# Substitutions in a minibinder against a Sesamum pectinesterase inhibitor domain-containing protein

The target was a pectinesterase inhibitor domain-containing protein from Sesamum.

Target sequence: MNMAQNQARFTHNKIWALHEKIEDSTRNLNLIKQKQRYYKCHVKFSDVRRRLTEAKMGMLKGNSTSVRFYVSMAVNQAGSCEAEFGNPPRPPPAVAKDFGRLGDVCSIILAICDKV

Starting minibinder: MTLEERIYREKSNSVEKVLDRYEKVREKGEQTPEARKRAIQRDFTAYMERSARRFGVSLKAVAKIALKAAIAEAEAIV

Modelled complex:
Amino acid sequence: MNMAQNQARFTHNKIWALHEKIEDSTRNLNLIKQKQRYYKCHVKFSDVRRRLTEAKMGMLKGNSTSVRFYVSMAVNQAGSCEAEFGNPPRPPPAVAKDFGRLGDVCSIILAICDKV
Amino acid sequence: MTLEERIYREKSNSVEKVLDRYEKVREKGEQTPEARKRAIQRDFTAYMERSARRFGVSLKAVAKIALKAAIAEAEAIV
Repeated sequence: MNMAQNQARFTHNKIWALHEKIEDSTRNLNLIKQKQRYYKCHVKFSDVRRRLTEAKMGMLKGNSTSVRFYVSMAVNQAGSCEAEFGNPPRPPPAVAKDFGRLGDVCSIILAICDKV
Repeated sequence: MTLEERIYREKSNSVEKVLDRYEKVREKGEQTPEARKRAIQRDFTAYMERSARRFGVSLKAVAKIALKAAIAEAEAIV
């Protein structure tokens, strides 16, 4: 569980850093769109982190149904963020790896929950 | 080393193997996220089944240890 939370926190902070590298005054249409996508993803990842915290609370209470529910919600929001970076422009390689890793870690957690 | 600790270590290695495998699959971009999710779940379940056979315990017992390990592993990372 905390591996997923740490990945989400890392990704959340990296998204915001990328958002801040694009100047507010830019006139480049692609950069304006990319900054908006980072902002939307930043908001979505605040929700991802919240849902993973809720999932951890369910895990501590021994409620695997609650864990599955909140982990699934977190995956959906991370997927929504990743979808914001459809073609074109695509997310930078550094964050693409982070998005994918979070989803894959959560998929492992869901597999565990299904067999408990 | 206890049986639980051995299962814990095998689970950590299996997590790493699955993550590495599907990172390469993701780089190819030929699979939908939904298909990748199902494939990961299938593969990790197979690892848990193998562990259950190796250590002579039920699949449910392996899954309970794996869930417990996920909590403890995360605390160790901090």

All structures, and every judgement of whether binding rose, fell or held, were computed rather than measured.

## Tyr22 to Asn and Ala70 to His

Were the binder to take on Tyr22 to Asn and Ala70 to His, the predicted result would be a loss of binding. Asn22, like the tyrosine, only grazed target Asp104. Ala70 had merely brushed target Met1, whereas His70 hydrogen-bonded to its backbone and lay against Met59 and Ile109. A polar ring may have suited these nonpolar neighbours poorly, but neither substitution was tested alone.

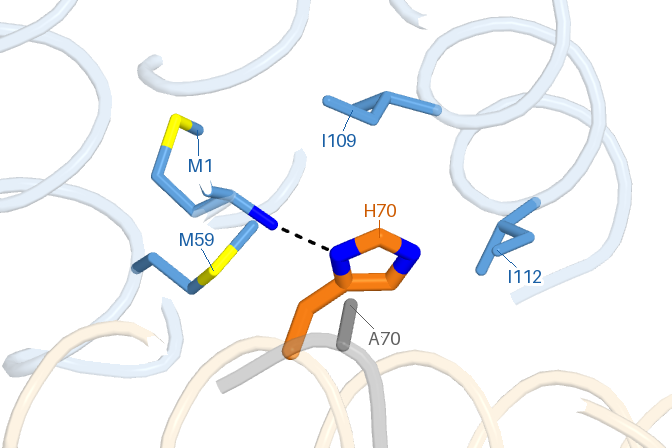
Ala70 to His near target Met1, Met59, Ile109 and Ile112, with the old side chain in gray, the new in orange and target residues in blue. These views use one predicted model apiece and draw its polar contacts as dashes; the discussion ignores those that don't recur across predictions.

## Lys60 to Tyr

Lys60 to Tyr was a likely setback for predicted binding. Both side chains rested on target Val116 from the binder's third helix, so the contacts did not explain the decline. The aromatic ring found no additional partner.

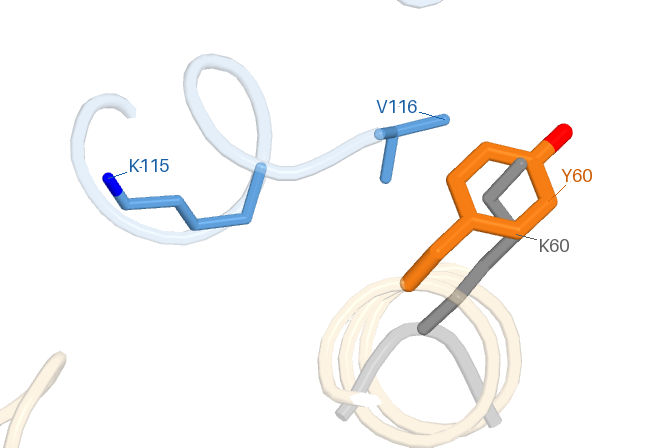
Lys60 to Tyr beside target Lys115 and Val116.

## Ile40 to Thr and Lys60 to Arg

Introduced together, Ile40 to Thr and Lys60 to Arg were a predicted setback. Thr40, in the second helix, kept isoleucine's contacts with target Asp104 and Ser107 and added a hydrogen bond to Asp104, while Arg60 stayed on Val116. Binder Arg36, however, lost its salt bridge to Asp104, and the new hydrogen bond may have been a poor exchange for it.

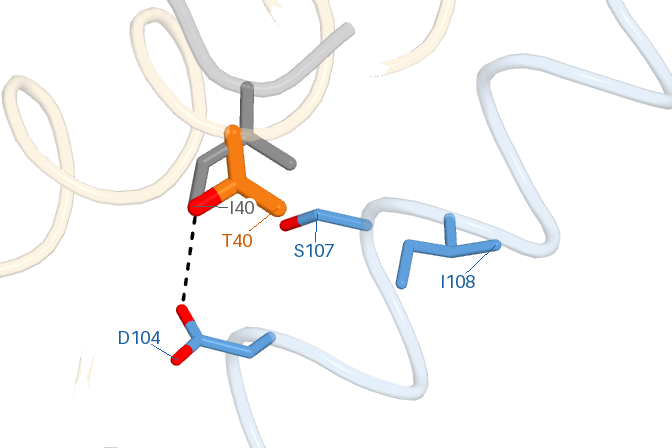
Ile40 to Thr among target Asp104, Ser107 and Ile108.

## Leu59 to Phe and Lys64 to Met

With Leu59 to Phe and Lys64 to Met, the binder would be expected to bind far less well. Phe59 kept leucine's contact with target Lys115, and Met64 settled against Val116, which lysine had only skimmed. Nearby, binder Met48 lost Lys115 and Ala63 lost Val116, suggesting that the pair disturbed the fit around the target's C-terminus.

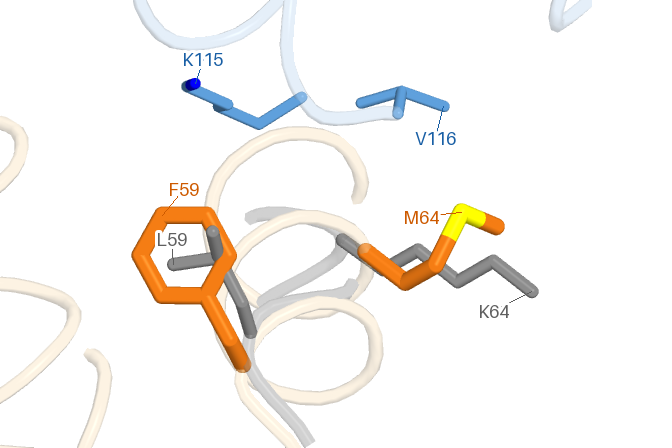
Leu59 to Phe and Lys64 to Met beside target Lys115 and Val116.

## Arg26 to Pro and Ala66 to Ile

Arg26 to Pro with Ala66 to Ile was predicted to be a major setback. Arg26, in the first helix, had lain on target Gly100 and formed a salt bridge with Asp104; proline made no lasting contact. Ile66 still met target Ile112, but the binder shifted. The lost charge, proline's tendency to break helices and crowding at position 66 were all plausible causes.

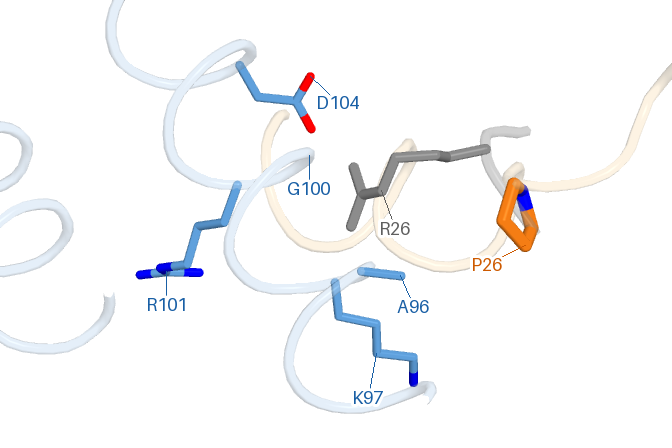
Arg26 to Pro near target Lys97, Gly100, Arg101 and Asp104.

## Lys64 to Ser and Ala74 to Glu

In this step, Lys64 to Ser and Ala74 to Glu set predicted binding back. Position 64 remained at the margin of target Val116. Ala74 had brushed target Met1 and Asn2, whereas Glu74 lay against Lys56 without forming a salt bridge. The contacts offered no clear cause, and the starting design remained the running best.

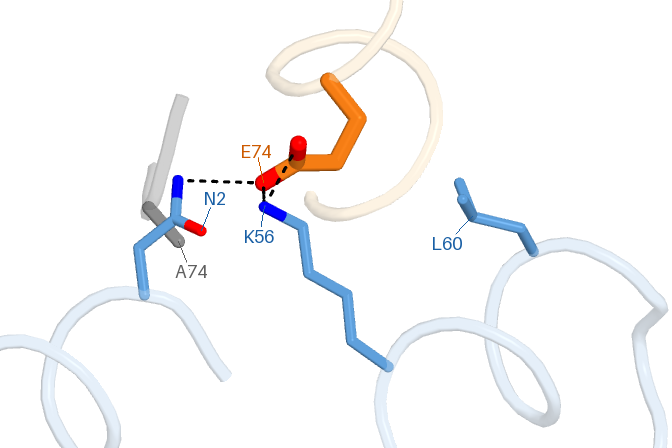
Ala74 to Glu near target Asn2, Lys56 and Leu60, with the old binder laid onto the new pose.

## Glu16 to Gln and Ala76 to Ser

Giving the binder Glu16 to Gln and Ala76 to Ser resulted in a predicted improvement. Neither original residue had a stable target contact. Gln16 now hydrogen-bonded to target Arg101, while Ser76 just reached Arg9. Elsewhere, binder Gln41 bonded to the backbone of target Ser107, Glu73 met Val105, and Ile77 formed a backbone hydrogen bond with Thr11. The pair seemed to seat the binder better across all its helices, and this design became the running best.

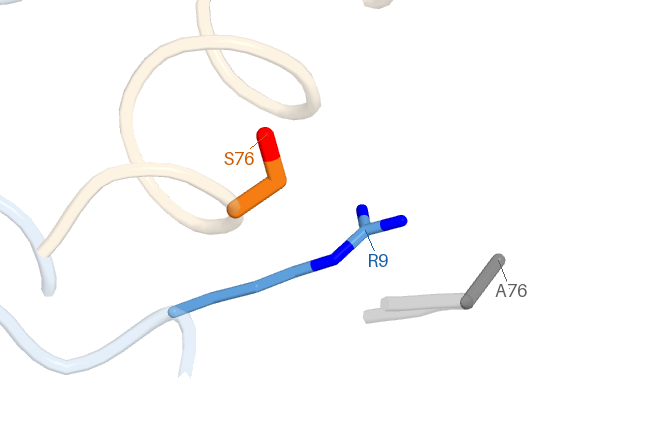
Ala76 to Ser near target Arg9, with the old binder laid onto the new pose.

## Val78 to His

Val78 to His was likely a severe setback for modelled binding. In the running best, this terminal valine nestled among target Phe45, Val48, Arg49, Leu52 and Leu102, its backbone bonded to those of Arg9 and Thr11. Histidine held none of these contacts, and the hydrogen bonds from binder Gln16 and Gln41 vanished too. The larger, polar ring probably did not fit this mostly hydrophobic pocket.

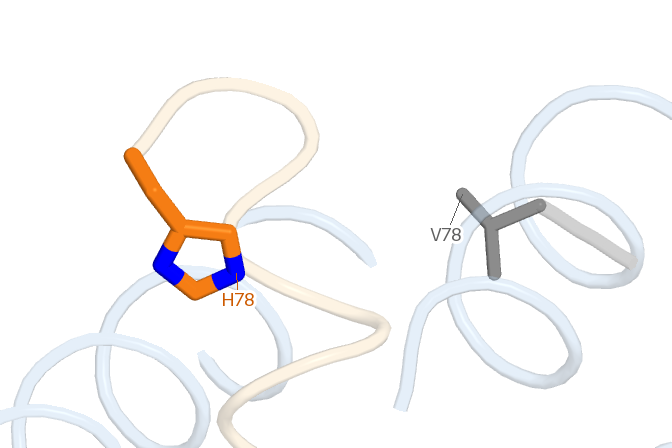
Val78 to His, with the old binder laid onto the new pose and no target residue close enough to draw.

## Leu19 to Phe

Introduced into the first helix, Leu19 to Phe was a setback for predicted binding. Leucine had touched target Arg101, Asp104, Val105 and Ile108; phenylalanine gave up Asp104 and Ile108 and reached Met3. The binder moved, Gln16 and Asp20 lost their bonds to target Arg101, and binder Arg26 came close to that like charge. The ring was apparently too bulky for the site.

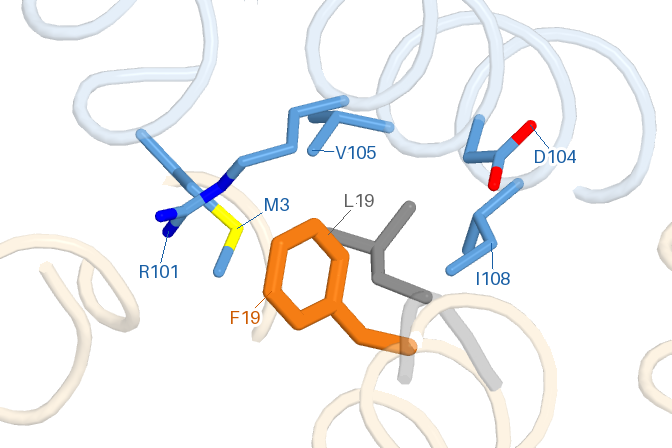
Leu19 to Phe among target Met3, Arg101, Asp104, Val105 and Ile108.

## Leu59 to Ile and Lys64 to Glu

Were the running best to carry Leu59 to Ile and Lys64 to Glu, a large loss of binding would be expected. Position 59 still met target Lys115, and position 64 still grazed Val116. Yet the binder was displaced, and its Gln16, Leu19 and Asp20 all left target Arg101. The local contacts did not reveal which substitution was responsible.

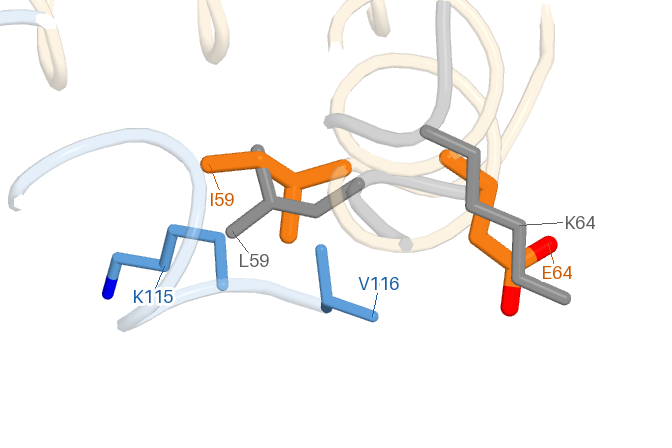
Leu59 to Ile and Lys64 to Glu near target Lys115 and Val116, with the old binder laid onto the new pose.

## Ala66 to Glu

Ala66 to Glu was predicted to be a large setback. Like alanine, glutamate lay against target Ile112, but it placed a charge on a hydrophobic surface. The pose changed, and binder Gln16, Leu19 and Asp20 again lost target Arg101. Together with the earlier isoleucine variant, this suggested that position 66 had little spare room.

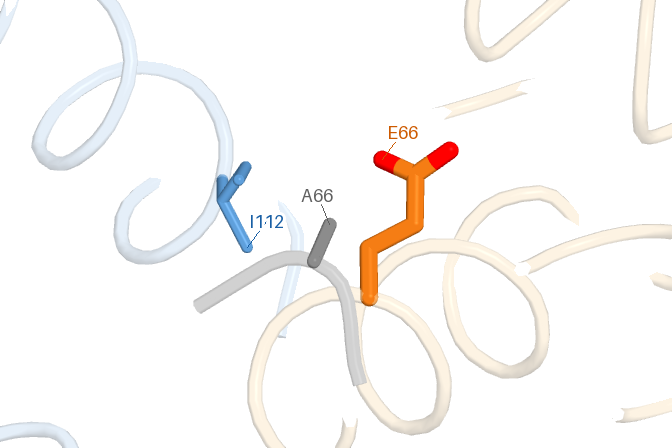
Ala66 to Glu against target Ile112.

## Phe44 to Tyr and Glu73 to Asp

Combined, Phe44 to Tyr and Glu73 to Asp were a heavy setback for computed binding. Tyr44 kept phenylalanine's contacts with target Ile108 and Ile112 and added Ala111. Asp73 lost glutamate's salt bridge to target Arg101 and its contact with Val105, making instead a backbone hydrogen bond to Asn2. The binder shifted, and its Gln16, Leu19 and Asp20 lost Arg101. Either a hydroxyl on a nonpolar patch or the shorter acid could have been at fault.

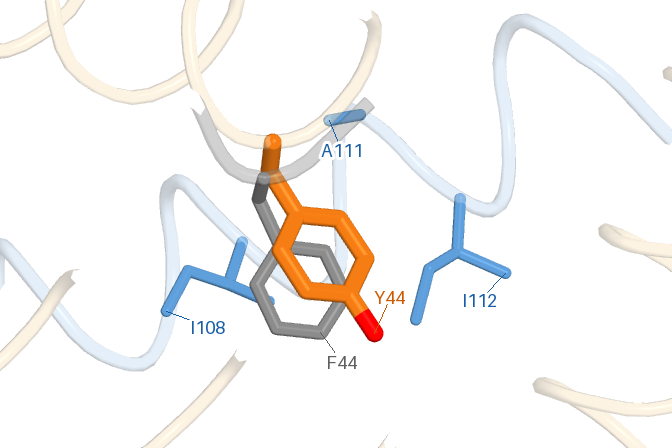
Phe44 to Tyr against target Ile108, Ala111 and Ile112.

## Ile77 to Met

Exchanging Ile77 for Met would leave predicted binding about the same. Methionine preserved the backbone bonding to target Thr11 and the contacts with Arg101 and Leu102, trading Asp98 for Val105. Binder Glu73 lost its salt bridge to Arg101 at no evident net cost. The site appeared to accept either hydrophobic residue, and Ile77 was retained.

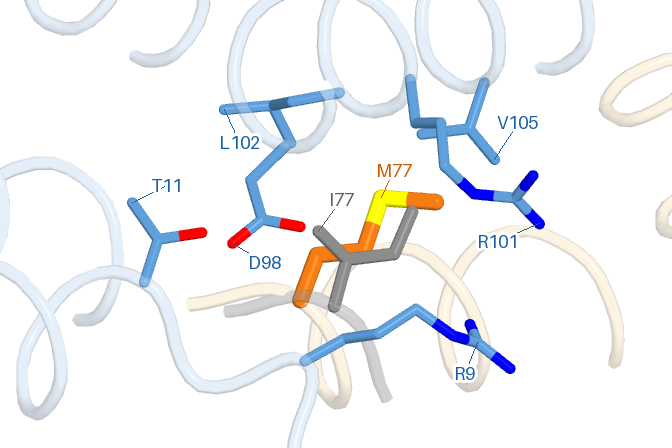
Ile77 to Met near target Thr11, Asp98, Arg101, Leu102 and Val105.

## Arg50 to Lys

Arg50 to Lys was a likely improvement in modelled binding. Neither residue at this position in the second helix made a persistent contact with the target, so the interface did not account for the gain. Lys50 was carried into the running best.

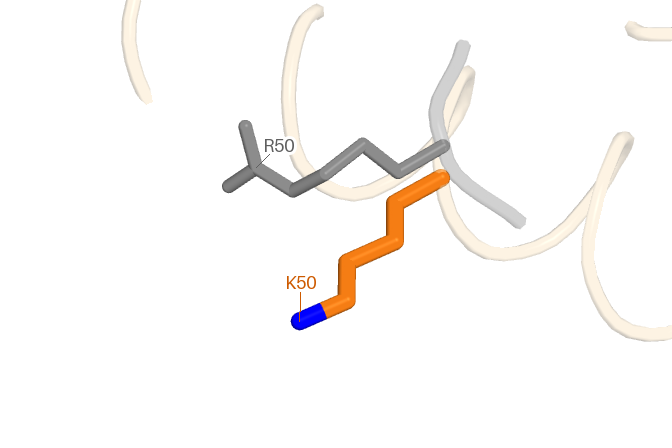
Arg50 to Lys, with no target residue close enough to draw.

## Ser76 to Ala

Introduced into the running best, Ser76 to Ala was neutral for predicted binding. Serine had skimmed target Arg9 and Phe10, and alanine skimmed only Phe10. The dispensable hydroxyl suggested that the earlier paired gain owed more to Gln16, although this reversal was made with Lys50 present. Ser76 stayed.

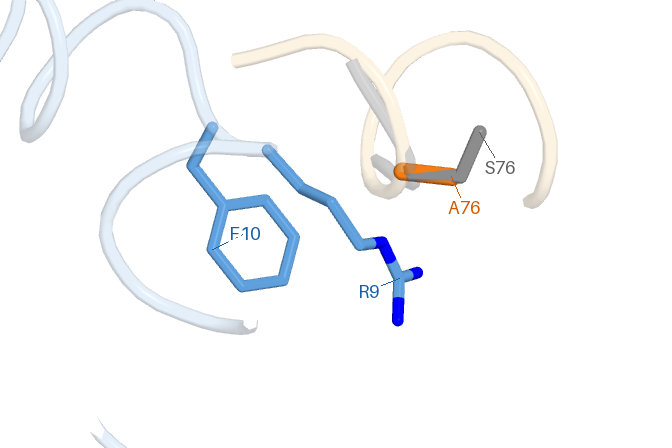
Ser76 to Ala near target Arg9 and Phe10.

## Glu75 to Leu and Val78 to Ala

On taking Glu75 to Leu and Val78 to Ala, the binder was predicted to bind better. Position 75 exchanged a salt bridge with target Lys56 for packing against Leu52 and a backbone hydrogen bond to Arg49. Ala78 gave up valine's pocket contacts but kept its backbone bond to target His12 and added one to Thr11. Binder Glu73 lost its salt bridge to target Arg101.

Leucine may have compensated for the smaller terminal residue by covering Leu52, though the two effects were not separated. Both substitutions entered the running best.

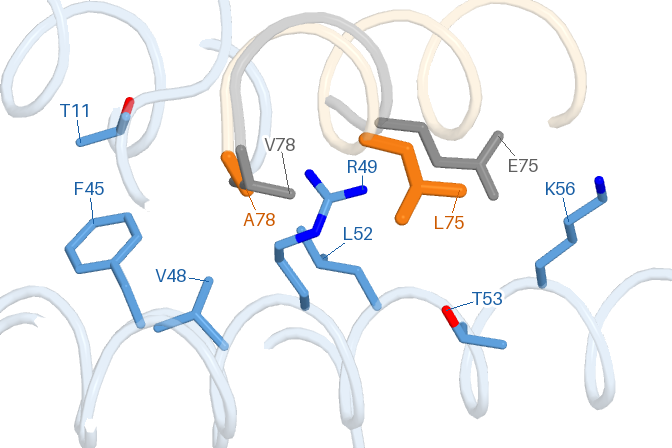
Glu75 to Leu and Val78 to Ala near target Thr11, Phe45, Arg49, Leu52 and Lys56.

## Val18 to Pro and Leu67 to Met

Val18 to Pro with Leu67 to Met was expected to be a severe setback. Pro18 lost valine's contact with target Ile108. Met67 kept target Met59 and Ile112 but exchanged Val67 for Cys113 and Val116. The binder moved, and its Leu19 and Asp20 lost target Arg101. Proline may have distorted the first helix, although a contribution from methionine could not be excluded.

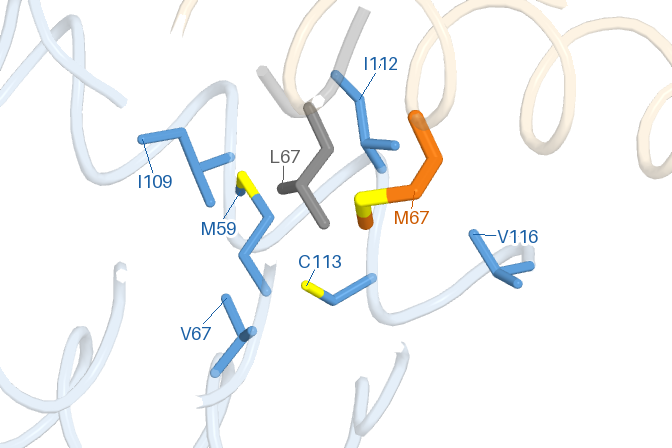
Leu67 to Met among target Met59, Val67, Ile112, Cys113 and Val116.

## The final design

The best design overall carried Glu16 to Gln, Arg50 to Lys, Glu75 to Leu, Ala76 to Ser and Val78 to Ala. It was predicted to bind far better than the starting design, with a confidently modelled interface.

Final sequence: MTLEERIYREKSNSVQKVLDRYEKVREKGEQTPEARKRAIQRDFTAYMEKSARRFGVSLKAVAKIALKAAIAEALSIA

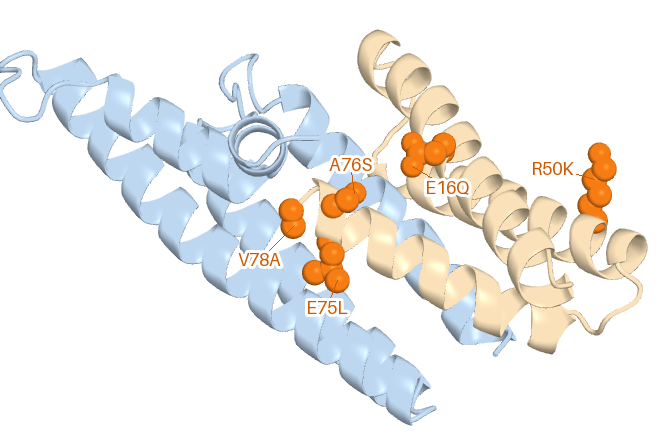
The final complex, with the target in pale blue, the binder in pale orange and side chains that differ from the start as orange spheres.

## What the predictions favored

The predictions favored a hydrophobic core on the target's C-terminal helix. Binder Val18, Leu19, Ile40 and Phe44 covered target Val105 and Ile108, while Phe44, Met48, a small Ala66 and Leu67 surrounded Ile112. Binder Leu59, Lys60, Ala63 and Lys64 lined target Lys115 and Val116, where no replacement tried was part of a gain.

Around this core, the favored side chains complemented the target's charges: Gln16, Asp20 and Glu23 for target Arg101, Glu23 and Glu27 for Lys97, and Arg26 and Arg36 for Asp104. At the binder's C-terminus, the models preferred backbone bonding to target Thr11 and His12, with isoleucine or methionine at 77 and leucine at 75 paired with alanine at 78.

On their own, aromatic rings at binder positions 19, 60 and 78 and an acid at 66 each lowered predicted binding. Prolines in the first helix also appeared best avoided, though they were tested only in pairs. Added contacts did not ensure a predicted gain, and many of the largest losses came with a shifted binder and weakened contact with target Arg101.